The binder covers a surface made mostly of β-strands, edged by loops and a short stretch of helix, on a DUF6916 domain-containing protein from Pseudomonadota. It is a minibinder of 81 residues. All structures and binding outcomes here come from computation, not measurement.

Target sequence: MSDCTSDMPVDLACLVAEDFECLLGQSVRLHAADGTLDCVLDGVLRNPYPSGRVQGGFSLQLLAPLAPVFQQGQHQFDHPHRGPMVLFLTPVGRDAQGMRYEIIFN

Starting binder: GIITITKSQAKEIIEKLGLKVINPAQGVYKIELDGIEFYFYADKDFDNIFRISKPYPAYVDDEDEDEIEFYKSYYVRVVED

The starting design is the current lead until a variant replaces it. Every edit is to the binder.

## Step 1: positions 50 and 71

Q: Binder strand residue F50 rests on target Y49, P50, S51 and N106, and binder Y71 on target Q72, T90 and P91. What does F50Q+Y71H do?

A: Predicted binding is about the same, so the lead stays. Q50 leaves target Y49 but hydrogen-bonds to the P50 backbone. H71 keeps tyrosine's partners and adds a backbone hydrogen bond with target P91. Gains and losses may cancel.

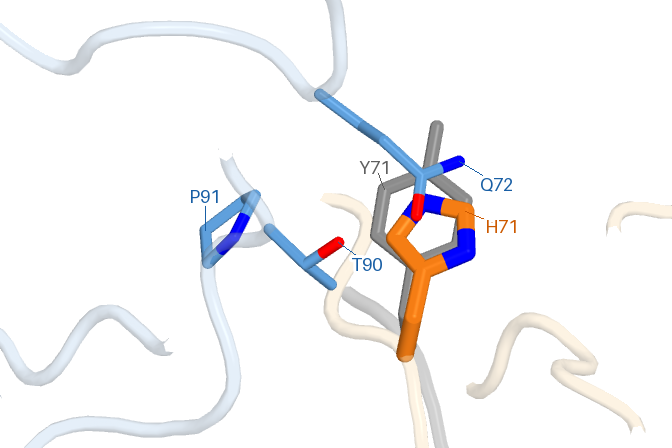
Y71H beside target Q72, T90 and P91, with the old side chain gray, the new one orange and target residues blue. Throughout, dashed lines are the polar contacts of just the one model drawn; the description keeps to bonds found in a majority of the models.

## Step 2: position 50

Q: What if F50Y adds a hydroxyl to that ring against the target's Y49–S51 loop?

A: The calculation has no real preference. Y50 leaves those residues, keeps target N106 and hydrogen-bonds to target N47, apparently an even trade.

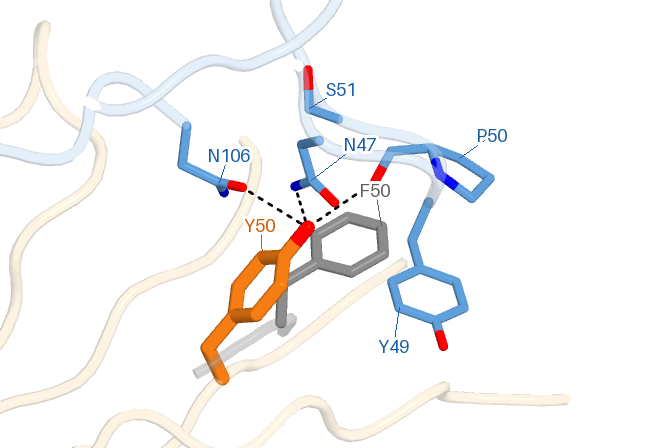
F50Y with target N47, Y49, P50, S51 and N106.

## Step 3: positions 39 and 41

Q: On the binder's fourth strand, Y39 touches target Q72 and F88, and Y41 touches target I104 and N106. How does Y39I+Y41A fare?

A: It is level by the score. Both smaller residues keep the same partners, and new contacts to target Q74 and S51 appear elsewhere, perhaps offsetting the lost rings.

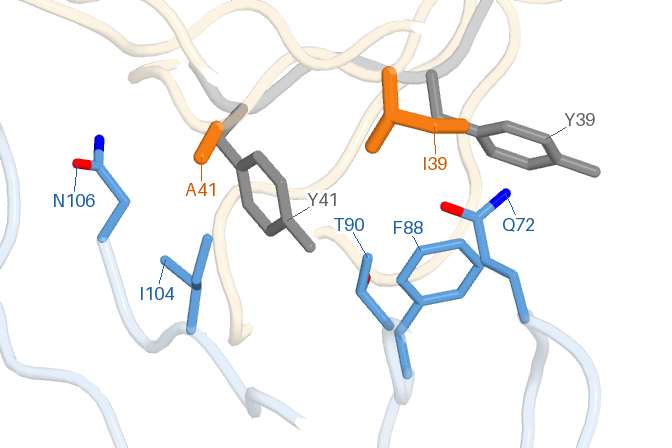
Y39I+Y41A with target Q72, F88, T90, I104 and N106.

## Step 4: position 17

Q: Binder L17, in the first helix, makes no lasting target contact. What comes of L17Y?

A: It is predicted to bind better and becomes the current lead. Y17 also stays off the target, but binder N48 gains target P50 and S51, while binder I2 leaves target Y49. The effect is presumably indirect.

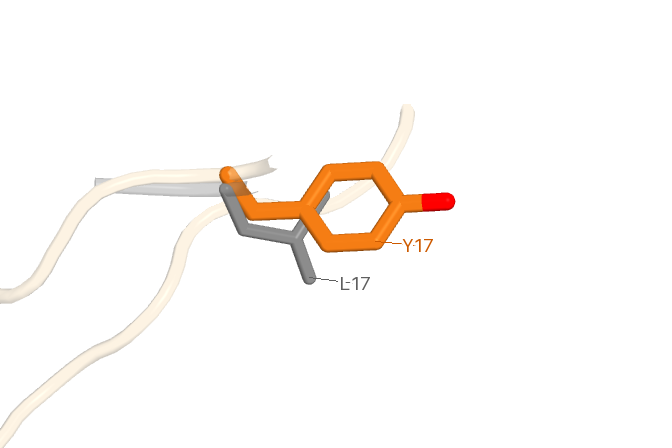
L17Y, with no target residue near enough to draw.

## Step 5: position 26

Q: Binder loop residue Q26 nestles against target L87, F88 and F105 and hydrogen-bonds to the backbone of target F88, I104 and N106. What about Q26R?

A: The calculation strongly disfavors it. R26 gives up those partners for target L12 and the V86 backbone. Glutamine's amide both donates and accepts hydrogen bonds, and the longer, charged arginine, whose side chain only donates, probably cannot fit the same site.

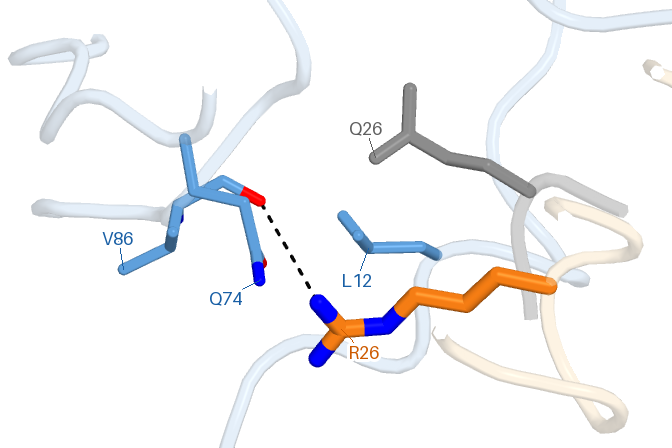
Q26R with target L12, Q74 and V86, the old binder laid onto the new pose.

## Step 6: position 70

Q: Binder F70, on the sixth strand, lies across target P91 through R94 and M99. What follows from F70L?

A: Predicted binding hardly moves. L70 keeps target P91, V92 and G93 but not R94 or M99, so a smaller hydrophobic side chain seems sufficient.

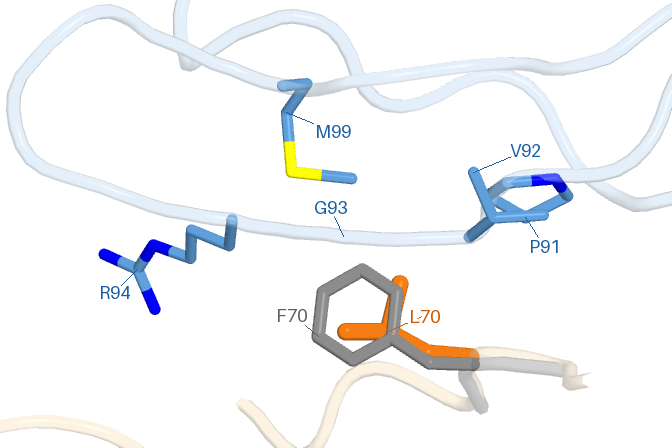
F70L with target P91, V92, G93, R94 and M99.

## Step 7: position 23

Q: Binder N23, on the second strand, hydrogen-bonds to target Q74 and the V86 backbone. How does N23M compare?

A: It is predicted to diminish binding. M23 touches target Q74 and F88 but makes neither hydrogen bond, and nonpolar contact is apparently a poor substitute.

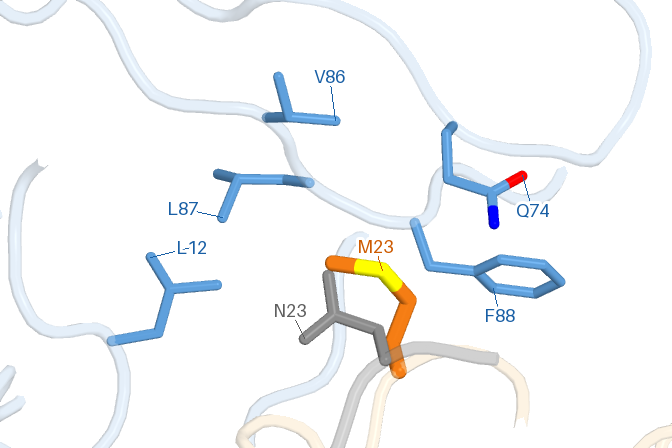
N23M with target L12, Q74, V86, L87 and F88.

## Step 8: position 51

Q: Binder R51, on the fifth strand, forms a salt bridge with target E102 and leans on I104. What does R51K change?

A: The variant is inferior by the score. K51 keeps both interactions, so its own contacts do not explain this. Elsewhere, binder Y41 loses target F88 and binder I49 loses target Y49, suggesting that arginine's shape helps seat the binder.

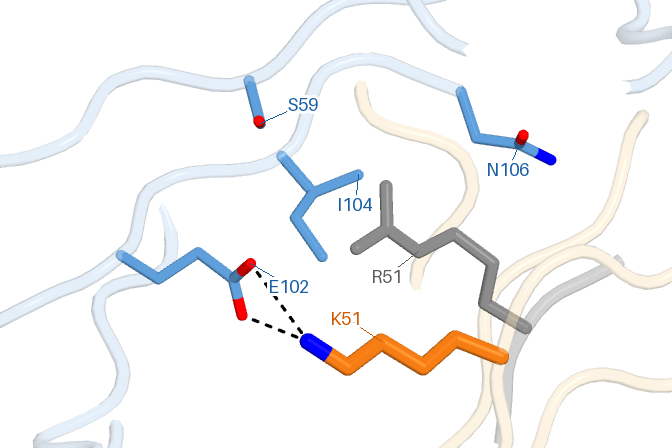
R51K with target S59, E102, I104 and N106.

## Step 9: positions 22 and 26

Q: Binder strand residue I22 sits on target F88, and binder Q26 bonds to the target backbone nearby. What does I22N+Q26Y do?

A: It is predicted to bind far worse. The binder cannot be placed reliably, so new contacts are unknown. Losing either the hydrophobic packing or the amide could be responsible.

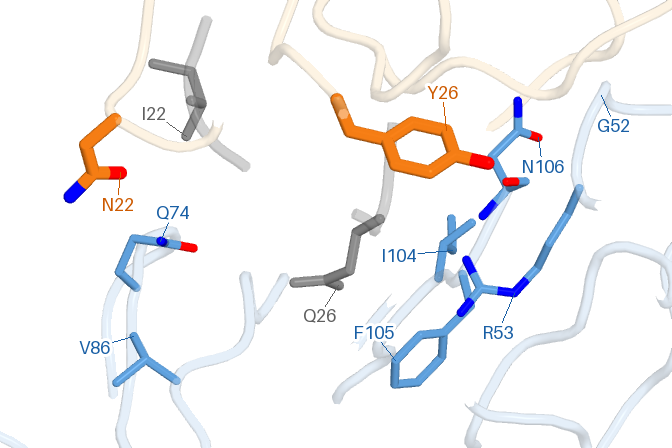
I22N+Q26Y laid onto the earlier design's pose, with target residues including Q74, V86, I104, F105 and N106.

## Step 10: position 41

Q: In the current lead, binder Y41 touches target F88, I104 and N106 and hydrogen-bonds to T90. How does Y41V fare?

A: The calculation disfavors it. V41 keeps only target I104 and N106, so reach probably matters here. Alanine was tolerated in step 3, but alongside Y39I and in a design whose Y41 did not reach F88 or T90.

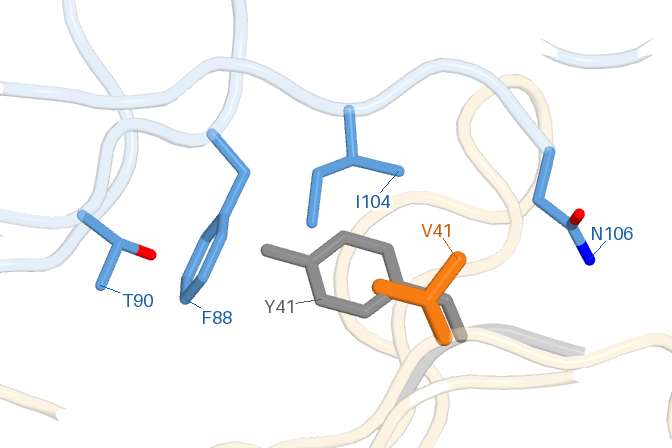
Y41V with target F88, T90, I104 and N106.

## Step 11: positions 27 and 42

Q: In the binder's loops, G27 has no lasting target contact and A42 grazes target N106. What comes of G27P+A42G?

A: The pair is predicted to boost binding and becomes the current lead. Both new residues only brush target N106, but binder I22 gains target Q74, and the backbone of binder Q26 bonds to target R53. Proline may stiffen the loop carrying Q26, though neither edit can be credited alone.

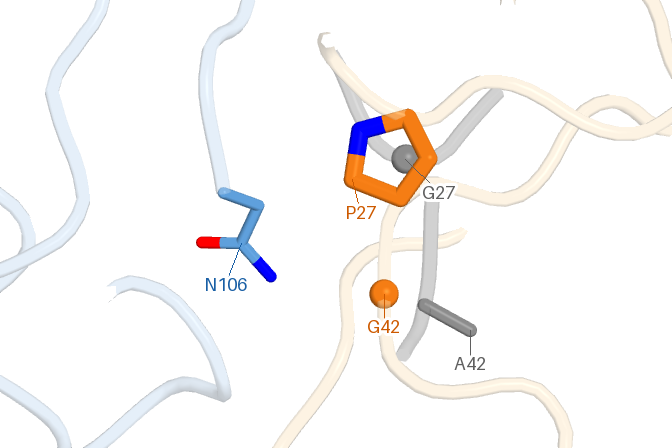
G27P+A42G with target N106.

## Step 12: positions 51 and 73

Q: Binder R51 pairs with target E102 and touches I104 and N106, while binder S73, on the sixth strand, skims target E102 and I104. What about R51K+S73K?

A: It is predicted to bind worse. K73 takes over the salt bridge, and K51 keeps only target I104. Since R51K alone was also disfavored, a second lysine seems not to make up for arginine.

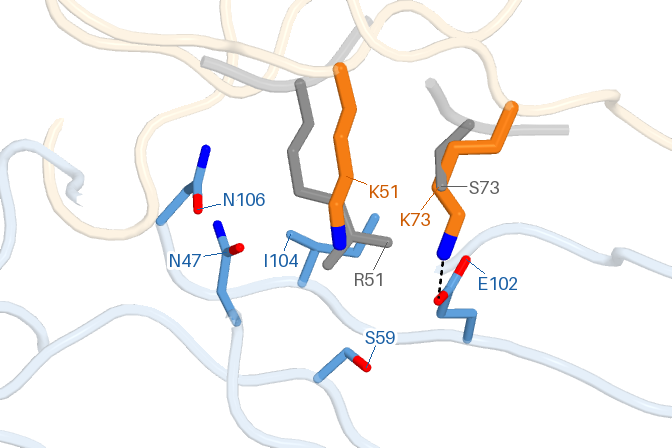
R51K+S73K with target N47, S59, E102, I104 and N106.

## Step 13: positions 70 and 71

Q: Binder F70 covers target P91 through R94 and M99. Binder Y71 touches target T90 and hydrogen-bonds to Q72 and the P91 backbone. What does F70R+Y71N do?

A: The pair is inferior by the score. R70 has no lasting contact and N71 only grazes target V92. Leucine and histidine were tolerated earlier, so this patch probably wants hydrophobic or ring-shaped cover, though the two edits cannot be separated.

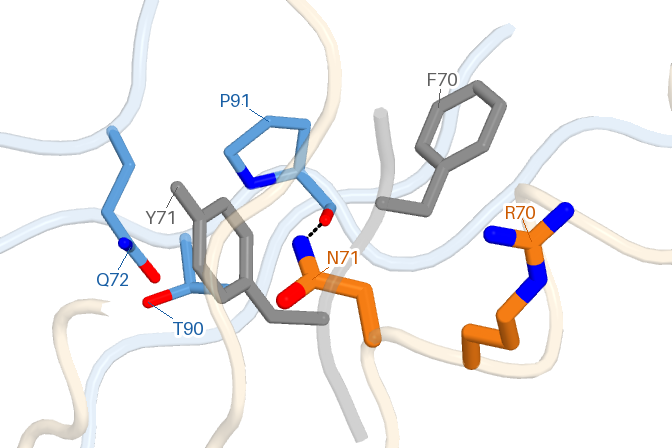
F70R+Y71N with target Q72, T90 and P91, the old binder laid onto the new pose.

## Step 14: position 50

Q: Binder F50 now only brushes target N106. How does F50Y fare in this setting?

A: The calculation again finds little difference. Y50 is equally peripheral, which may be why. Elsewhere, binder E65 gains a salt bridge with target R94 and binder Y41 loses target F88.

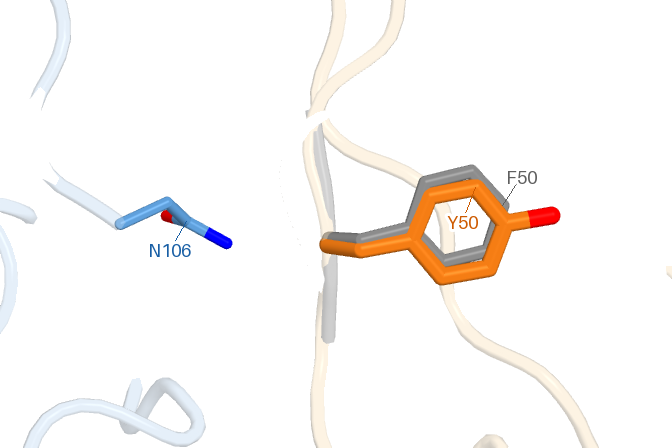
F50Y with target N106.

## Step 15: position 65

Q: Binder loop residue E65 has no lasting target contact in the current lead. What follows from E65D?

A: Predicted binding is essentially unchanged. D65 keeps the charge and also stays clear of the target, so its shorter length probably matters little.

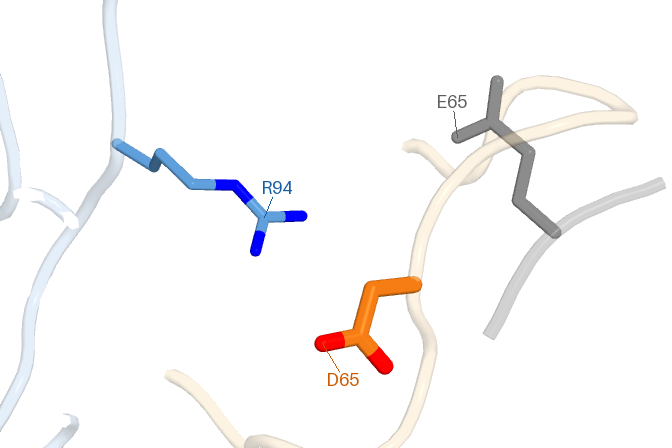
E65D with target R94, the old binder laid onto the new pose.

## Step 16: position 56

Q: Binder Y56, on the fifth strand, hydrogen-bonds to the backbone of target V92. How does Y56R compare?

A: The two are about even by the score. R56 makes the same bond, suggesting that either long hydrogen-bond donor will serve.

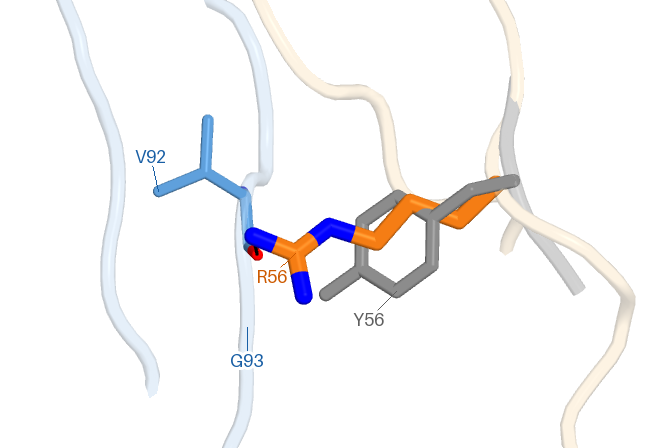
Y56R with target V92 and G93.

## Step 17: position 40

Q: Binder F40 sits on the fourth strand between Y39 and Y41, without lasting target contact. What does F40I do?

A: The calculation favors it, and it becomes the current lead. I40 does not touch the target either. Binder Y75 gains a hydrogen bond to target N47, while backbone bonds from binder A25 and I49 disappear. The contacts leave the gain unexplained, though β-branched isoleucine may steady the strand.

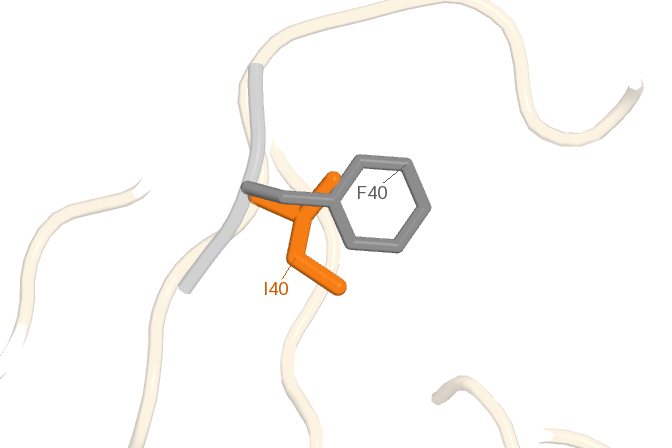
F40I, with no target residue near enough to draw.

## Step 18: positions 41 and 73

Q: Binder Y41 rests on target F88 and I104, with a backbone bond to N106, and binder S73 hydrogen-bonds to target E102. What about Y41S+S73L?

A: It is predicted to diminish binding sharply. S41 loses target F88, as valine did. L73 touches target V92 and E102 but cannot hydrogen-bond to the carboxylate. Either change, or both, may contribute.

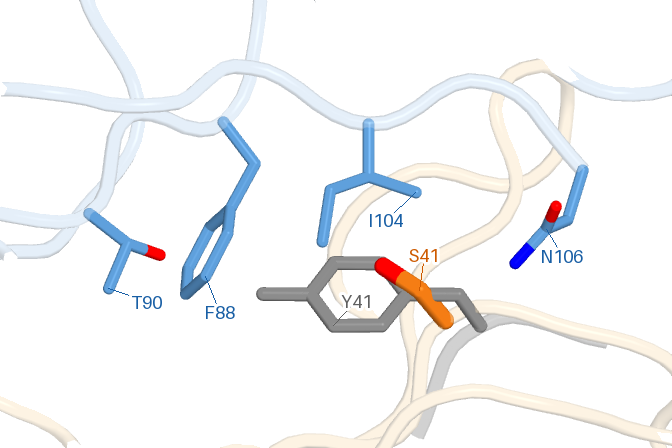
Y41S with target F88, T90, I104 and N106.

## Step 19: position 22

Q: Binder I22 lies against target Q74 and F88. What does I22N do alone?

A: It is far inferior by the score. N22 holds no lasting contact, and binder N23 and Q26 lose hydrogen bonds to target V86 and R53. Isoleucine probably anchors this whole segment. This edit could account for step 9, leaving the effect of Q26Y unknown.

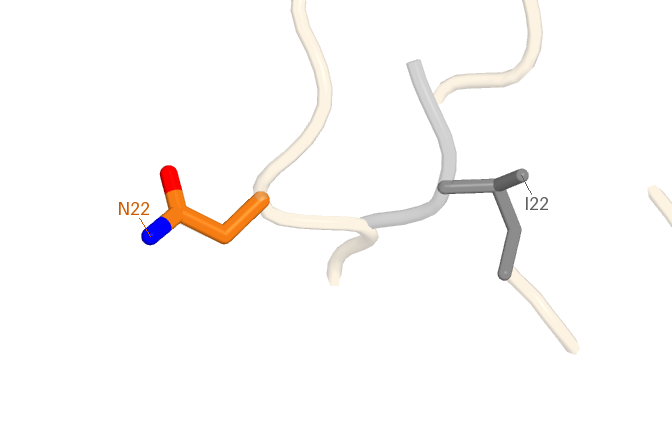
I22N, the old binder laid onto the new pose, with no target residue near enough to draw.

## What this target wants

The best design carries L17Y+G27P+F40I+A42G. It is predicted to bind far better than the start, with a confidently modelled interface.

Final binder: GIITITKSQAKEIIEKYGLKVINPAQPVYKIELDGIEFYIYGDKDFDNIFRISKPYPAYVDDEDEDEIEFYKSYYVRVVED

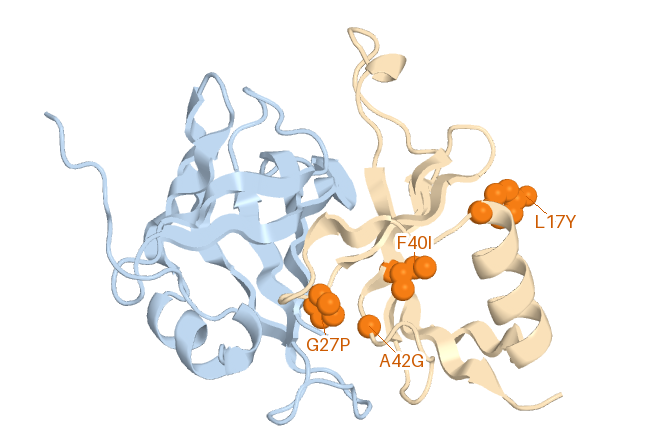
The final complex, target pale blue and binder pale orange, with side chains that differ from the start as orange spheres.

The predictions favor hydrophobic cover on target F88, from isoleucine at binder position 22 and, in the later leads, tyrosine at 41. They favor amides at binder positions 23 and 26, which hydrogen-bond to target Q74 and the exposed backbone of V86, F88 and I104. Target E102 is best met by arginine at binder position 51, with serine at 73 alongside. Around target P91, they favor a hydrophobic residue at binder position 70 and a ring at 71. Binder positions 50, 56 and 65 tolerate the substitutions tried.

The calculation argues against asparagine at binder position 22, methionine at 23, arginine at 26, lysine at 51, shrinking Y41 once it reaches target F88, and F70R+Y71N. Every predicted gain comes from positions that touch the target little or not at all, so the predictions favor keeping the main contacts and adjusting the framework that presents them.